# Fitting a minibinder to peptide deformylase

How can a small helical protein grip a surface that mixes acidic side chains, hydrophobic patches and exposed loop backbone? Each calls for different chemistry, and a polar group that gives up water needs a new partner in return. This is the problem posed by our site on peptide deformylase from Bacillota.

Target sequence: MALRQIRIDGDEILRKISKKVDVIDDNLKQLVEDMFETMYYADGVGLAAPQIGILKRIIVIDIEVIKKVMINPEIISESTSETQDGPEGCLSIPGIEDNVRRPKVLTVRYMNLDGEIVTEEARDLYARVICHEVDHLNGILFTDKVLK

Starting binder, 69 residues: ESELQRILRIYFRRRLEEIYEKVKNGEPVDKKEARRVLREFRKAMREGLVESEELFERFVELEKHFARM

Predicted complex (target, then binder):
């Protein structure tokens, strides 16, 4: 495992669109290990690959009750009637936090490290983290979505 | 339960409850301090130095307010 450099706001890479992963190989599995190590070192609960300079659609999440690797994650549905307003902070935007509205419940579809397609429901903090990290894959920062 | 584990459980019970009560009551919270306590507790859990269902439930609820991603 190796620590990767977290890219900070102002770096143009954070605004780029990450590319789909077609192949799960040993290099990808090593990248995922490095992402977790980097996330833990930075005391985060989520990280997206563009935050370490890799434009691949990969996110990692560890909120203690749930630990996941999501390859090519796609939010396929979300509640419009139930939302949550709450604070977000980003490892790529140190010292900034603010309230962002997210769905309280969503369904995400992704590929795991075994190449299996998974569809699952996420709620509350898990849903918030998924939205935050998927936004990174699309070049979107939470500061674009701060409530007035 | 070792003596160190007991000391840490008592310490984290106090620290987590202090933060939890402020959040629950809508009182101002020193966010930097709260994040430090949560980080210390997470590390202690991962190292096997504290194991408490009650404290874990508090931790999970507090992470909704302070986690970074």
């Amino acid at each position: 495992m190796a620590l990767r450099q977290i890219r900070i706001d102002g770096d143009e890479i954070l605004r780029k669109i990450s590319k789909k992963v077609d192949v799960i190989d040993d290099n990808l599995k090593q990248l995922v290990e490095d992402m977790f190590e980097t996330m833990y070192y930075a005391d985060g609960v989520g990280l997206a690959a563009p935050q370490i300079g890799i434009l691949k659609r990969i996110i990692v999440i560890d909120i203690e009750v749930i630990k996941k690797v999501m390859i090519n994650p796609e939010i396929i549905s979300e509640s419009t009637s139930e939302t949550q307003d709450g604070p977000e902070g980003c490892l790529s935007i140190p010292g900034i936090e603010d309230n962002v509205r997210r769905p309280k419940v969503l369904t995400v579809r992704y590929m795991n490290l075994d190449g299996e397609i998974v569809t699952e429901e996420a709620r509350d903090l898990y849903a918030r983290v998924i939205c935050h990290e998927v936004d990174h894959l699309n070049g979107i920062l939470f500061t674009d979505k701060v409530l007035k | 339960e070792s003596e160190l584990q007991r000391i840490l459980r008592i310490y984290f019970r106090r620290r987590l409850e202090e933060i939890y009560e402020k959040v629950k009551n809508g009182e101002p919270v020193d966010k930097k301090e709260a994040r430090r306590v949560l980080r210390e507790f997470r590390k202690a859990m991962r190292e096997g130095l504290v194991e408490s269902e009650e404290l874990f439930e508090r931790f999970v609820e507090l992470e909704k307010h302070f986690a970074r991603m």

All structures and binding effects here are predicted by computation, and none is an experimental result. Each design makes one swap in the current lead, initially the starting binder, and is compared with that lead.

## 1. M69->I

The swap M69->I is computed to be strongly unfavorable. The binder's terminal methionine packs against target R128, V129 and H132, while its backbone hydrogen-bonds to G89, L91 and H132. Isoleucine keeps that packing and adds target V45 and E88, but loses the L91 and H132 bonds. Its branched shape probably seats the backbone less well, and M69 stays.

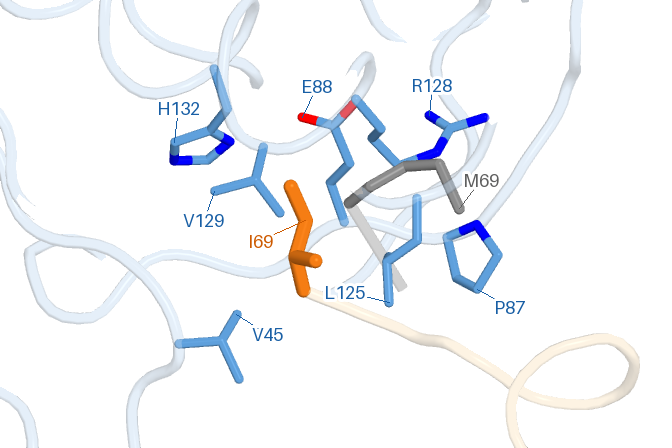
M69->I near target V45, R128, V129 and H132, with the old binder laid onto the new pose (old side chain gray, new orange, target blue). Dashes in these pictures mark polar contacts in a single prediction; the discussion ignores those that don't recur across predictions.

## 2. K64->P

With K64->P in helix 3, computed binding goes up. Lysine only grazes target P87 and L125, whereas proline rests against L125, and binder E63 gains contact with target I63 and L125. A compact nonpolar ring plausibly suits this hydrophobic patch, and may also adjust the end of the helix. This design becomes the current lead.

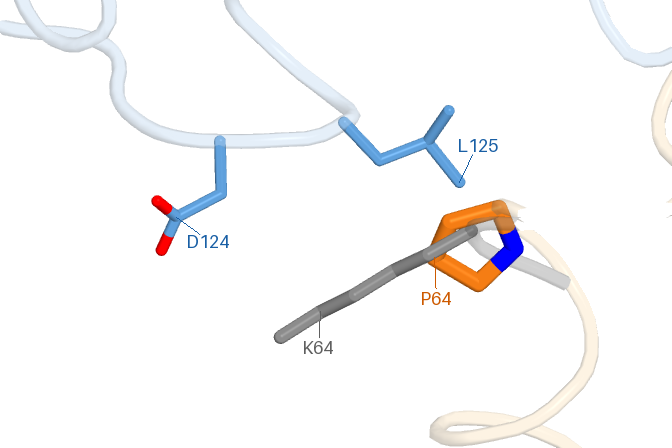
K64->P beside target D124 and L125.

## 3. M45->R

M45->R, in helix 2, ranks about the same. Both side chains merely brush target E64, so the added charge finds no steady partner. A salt bridge appears between binder R39 and target D43 without evident benefit, and the lead keeps M45.

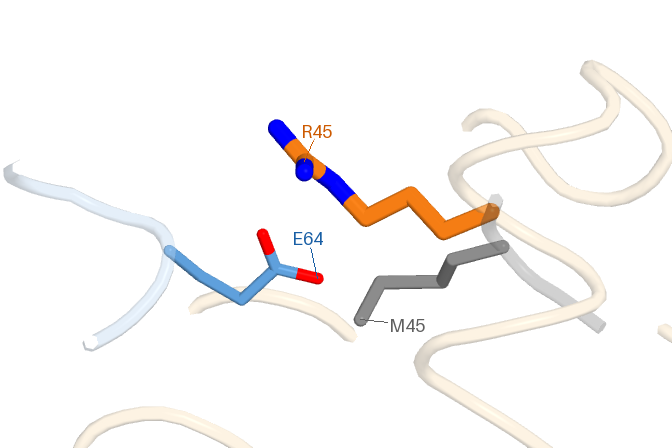
M45->R beside target E64.

## 4. E47->K

Computed binding is essentially unchanged by E47->K. Neither residue at this helix 2 position makes lasting contact with the target, which likely explains why reversing the charge matters so little. E47 remains.

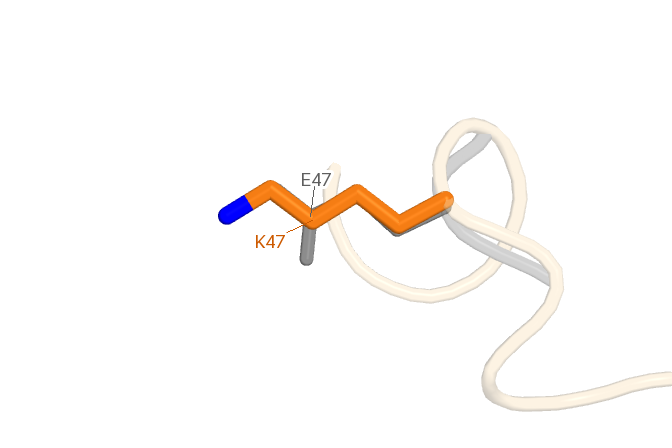
E47->K, with no target residue close enough to draw.

## 5. R39->G

R39->G is computed to be neutral. Arginine lies against target D43 from helix 2, while glycine hardly reaches it. Since the whole side chain can go, that contact appears to contribute little. The lead is unchanged.

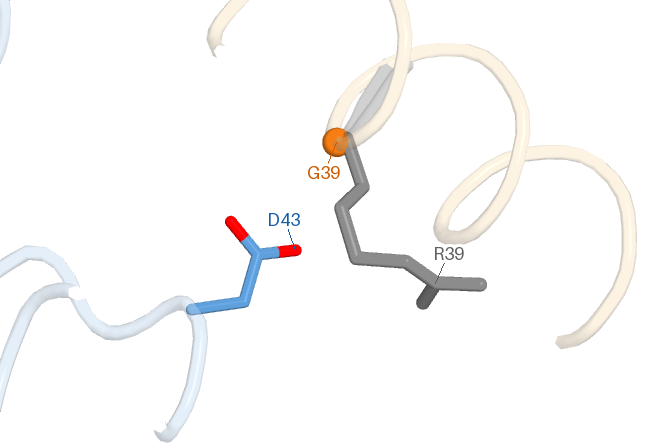
R39->G beside target D43.

## 6. E63->F

The design carrying E63->F ranks worse. In helix 3, glutamate packs on target I63 and L125; phenylalanine keeps I63 and trades L125 for V45. Binder R42 gains hydrogen bonds to the backbone of target G44 and D62, while binder R46 loses its salt bridge to D62. The rigid ring may fit this patch awkwardly, and it is not kept.

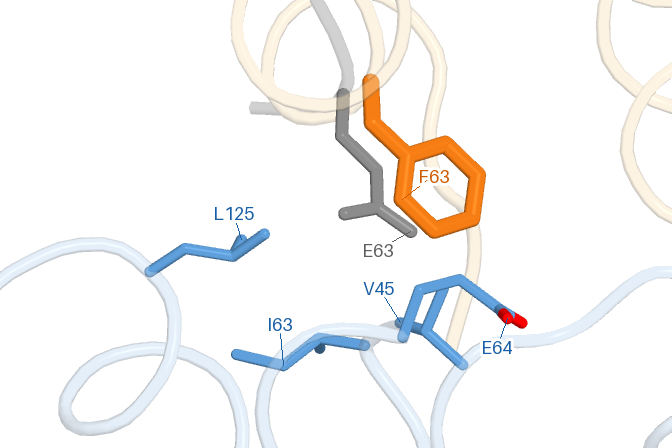
E63->F among target V45, I63, E64 and L125.

## 7. F59->L

Computed binding goes down with F59->L in helix 3. Leucine still touches target E64, but binder R42 loses its salt bridge to that residue, and binder R46 lets go of target Y40 and D62. Binder E63 also comes close to the like-charged target E64. The larger ring may help organize its neighbors, so F59 stays.

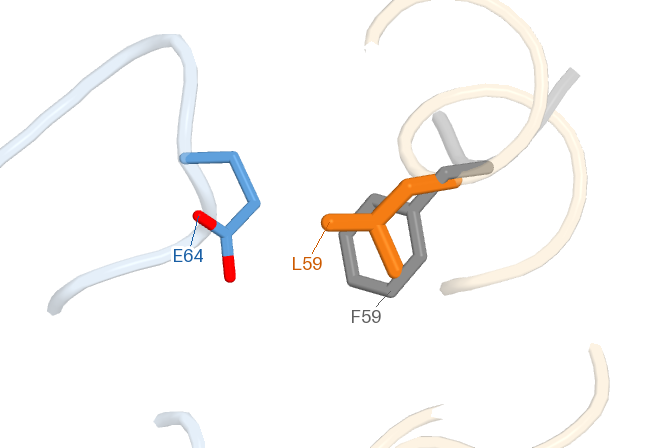
F59->L beside target E64.

## 8. R46->W

R46->W, in helix 2, is computed to be unfavorable. Arginine packs on target Y40 and pairs with D62 and E64; tryptophan gives these up to lean on target K67. Binder R42 also loses its salt bridges to target D43 and E64. New contacts elsewhere apparently cannot compensate, and R46 is retained.

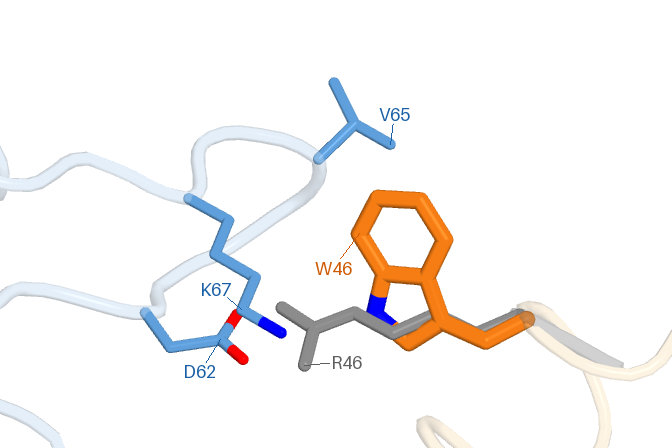
R46->W near target D62, V65 and K67, with the old binder laid onto the new pose.

## 9. E63->L

E63->L ranks better. Leucine keeps glutamate's contacts with target I63 and L125 and adds V45, replacing a charge with hydrocarbon in a nonpolar setting. Binder R42 gains packing on target Y40 and hydrogen bonds to the G44 and D62 backbone, although binder R46 loses its salt bridges.

Phenylalanine also removed the charge and brought those hydrogen bonds, so the difference probably lies in shape: leucine reaches V45 without surrendering L125. The current lead now carries E63->L/K64->P.

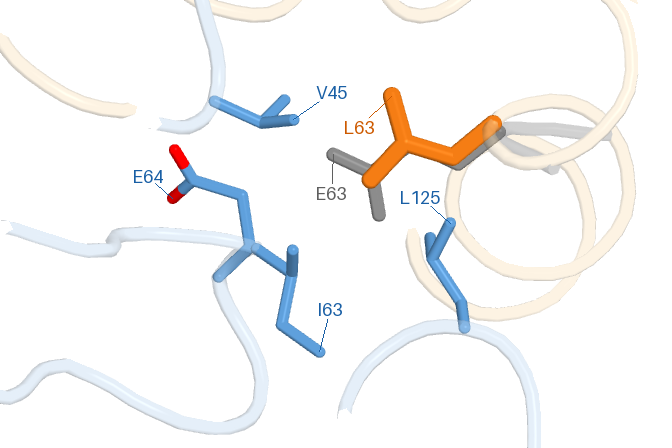
E63->L among target V45, I63, E64 and L125.

## 10. R46->I

With R46->I, computed binding goes down. In this lead, arginine packs against and hydrogen-bonds to target Y40, whereas the shorter isoleucine holds no steady contact. Tryptophan also abandoned Y40, suggesting that reaching this tyrosine matters. R46 stays.

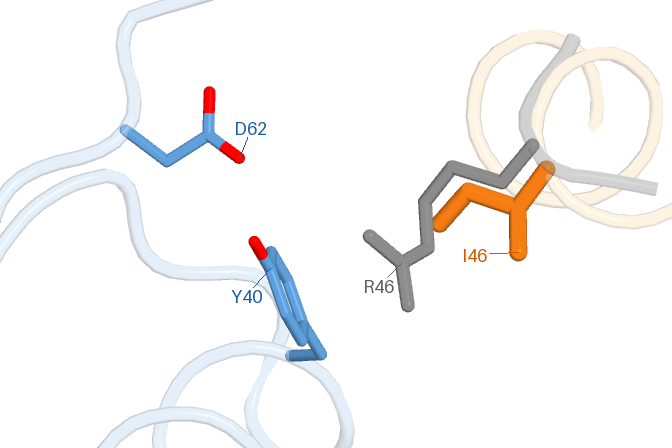
R46->I near target Y40 and D62.

## 11. K24->R

K24->R makes no real difference to computed binding. Neither side chain engages the target from helix 1. Binder R46 regains salt bridges to target D62 and E64 without improving the rank, so those pairs may be secondary. The swap is set aside.

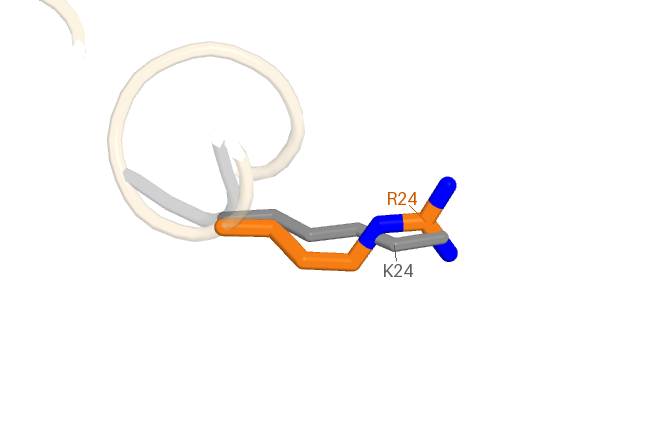
K24->R, with no target residue within drawing range.

## 12. R39->A

R39->A ranks level with the lead. Alanine touches target D43 as arginine does, again suggesting that length and charge are dispensable here. The hydrogen bond from binder R46 to target Y40 disappears at no apparent cost. The lead keeps R39.

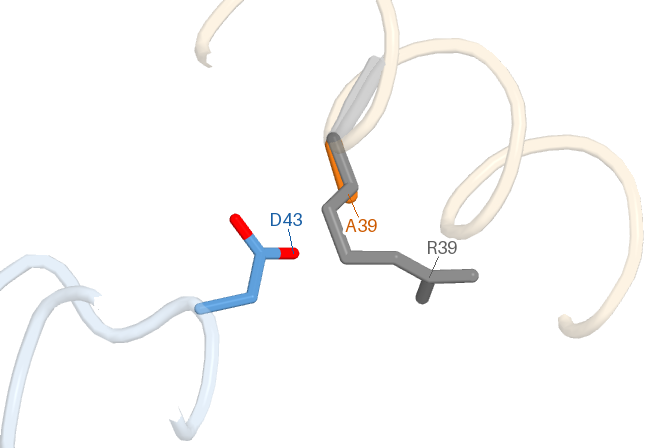
R39->A beside target D43.

## 13. K32->R

The helix 2 swap K32->R is computed to be neutral, and neither residue has a steady target partner. Farther along the binder, R68 gains a hydrogen bond to the backbone of target A42 and packing on L91, seemingly worth little. K32 remains.

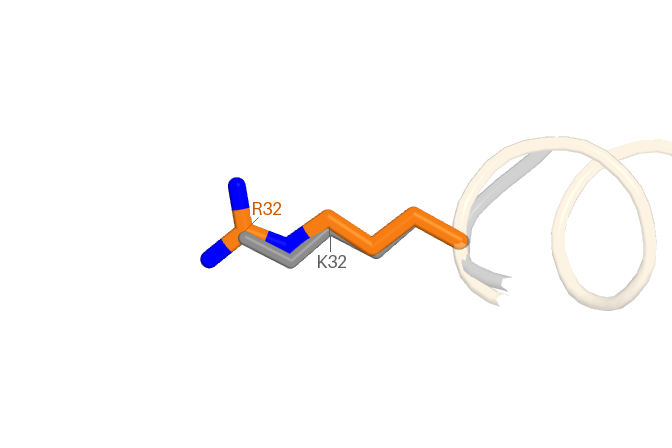
K32->R, with no target residue near enough to show.

## 14. F56->K

Computed binding holds steady with F56->K in helix 3. Phenylalanine covers target E64 and V65, and lysine only E64. Binder M45 and V60 now pack on E64, perhaps compensating, while binder R42 loses its salt bridge to E64 and R46 its hydrogen bond to target Y40. The ring seems optional, though the lead retains it.

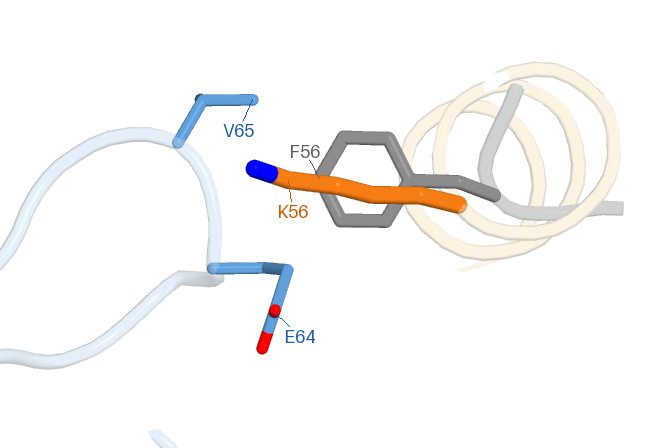
F56->K beside target E64 and V65.

## 15. R35->Q

R35->Q, in helix 2, ranks much the same. The salt bridge to target E97 becomes a hydrogen bond, so a neutral polar partner appears sufficient. Binder R68 again picks up target A42 and L91. The lead is unchanged.

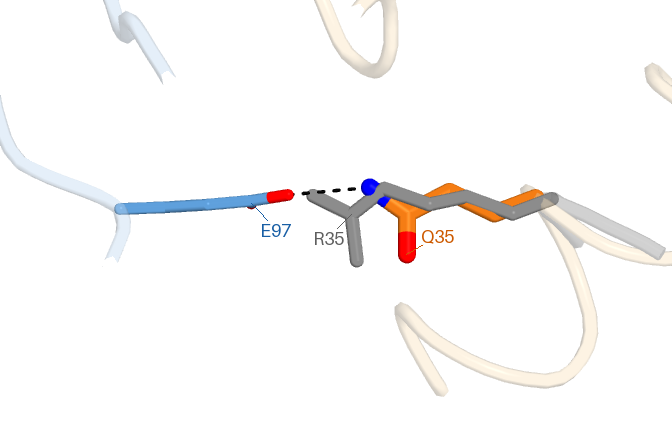
R35->Q beside target E97.

## 16. R35->K

For R35->K, computed binding is also unchanged. Lysine preserves the salt bridge to target E97, while binder K31 stops packing on E97 and binder R68 gains target A42 and L91. The position seems tolerant of different polar groups, and R35 stays.

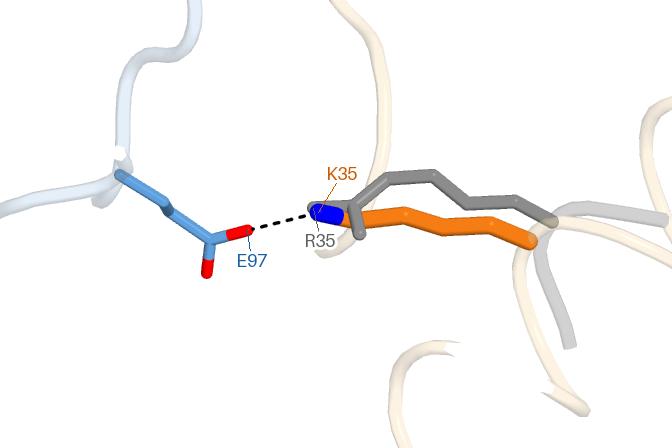
R35->K beside target E97.

## 17. R39->E

R39->E is computed to be neutral. Glutamate still packs on target D43, now placing like charges together. The contacts do not explain the absence of a penalty, though water may screen the repulsion. R39 remains in the lead.

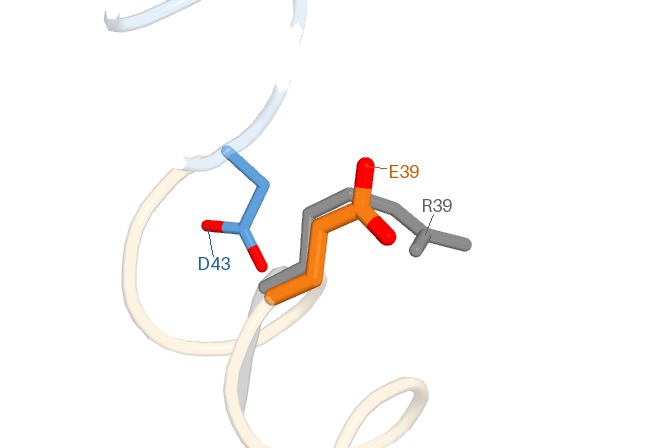
R39->E beside target D43.

## 18. R42->K

R42->K, in helix 2, ranks worse. Arginine packs on target Y40, pairs with D43 and E64, and hydrogen-bonds to the backbone of G44 and D62. Lysine keeps only the D43 salt bridge and rests against E64. Since the charge is the same, the likely loss is arginine's flat guanidinium group, which donates hydrogen bonds in several directions. R42 stays.

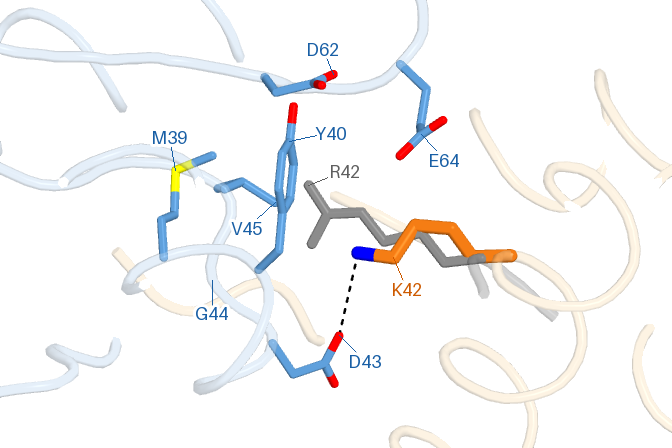
R42->K among target Y40, D43, G44, D62 and E64.

## 19. M69->H

Computed binding goes down with M69->H. Histidine keeps the backbone bonds to target G89 and L91 and adds contacts with Q51 and R128. It loses packing on V45 and G46 and, like isoleucine, the hydrogen bond to H132. Methionine's flexible, nonpolar chain probably fits this pocket better than a polar ring, and it is kept.

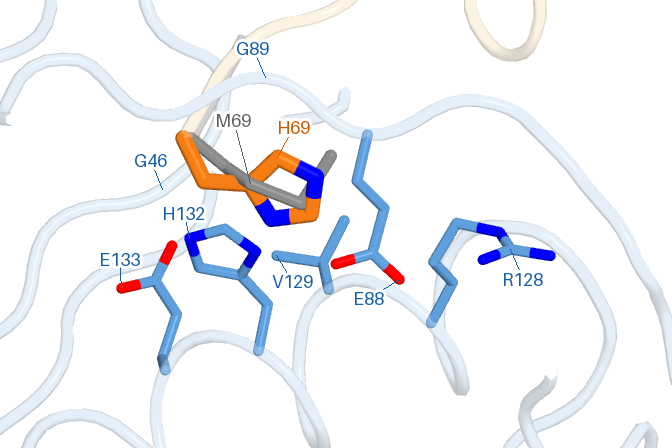
M69->H among target G46, G89, R128, V129 and H132.

## What this target wants

The best design overall is design 9, carrying E63->L/K64->P. It ranks far better than the start, and its interface is predicted with confidence.

Final sequence: ESELQRILRIYFRRRLEEIYEKVKNGEPVDKKEARRVLREFRKAMREGLVESEELFERFVELLPHFARM

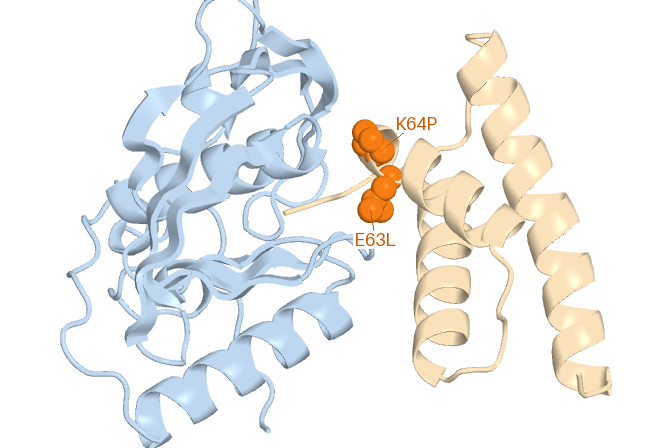
The final complex, with the target pale blue, the binder pale orange and the changed side chains as orange spheres.

The predictions favor methionine at binder position 69, packed against target V45, G46, V129 and H132, with its backbone bonded to G89, L91 and H132. At the end of helix 3, they favor leucine at 63 against target V45, I63 and L125, and proline at 64 against L125.

On the acidic side of the site, they favor arginine at binder position 42, for its reach to both carboxylates and backbone. Binder R46 is preferred against target Y40, and binder F59 against target E64.

Binder positions 24, 32, 35, 39, 45, 47 and 56 tolerate the swaps tried but gain nothing, so adding positive charge alone does not appear to help. The predictions argue against isoleucine or histidine at 69, phenylalanine at 63, leucine at 59, tryptophan or isoleucine at 46, and lysine at 42.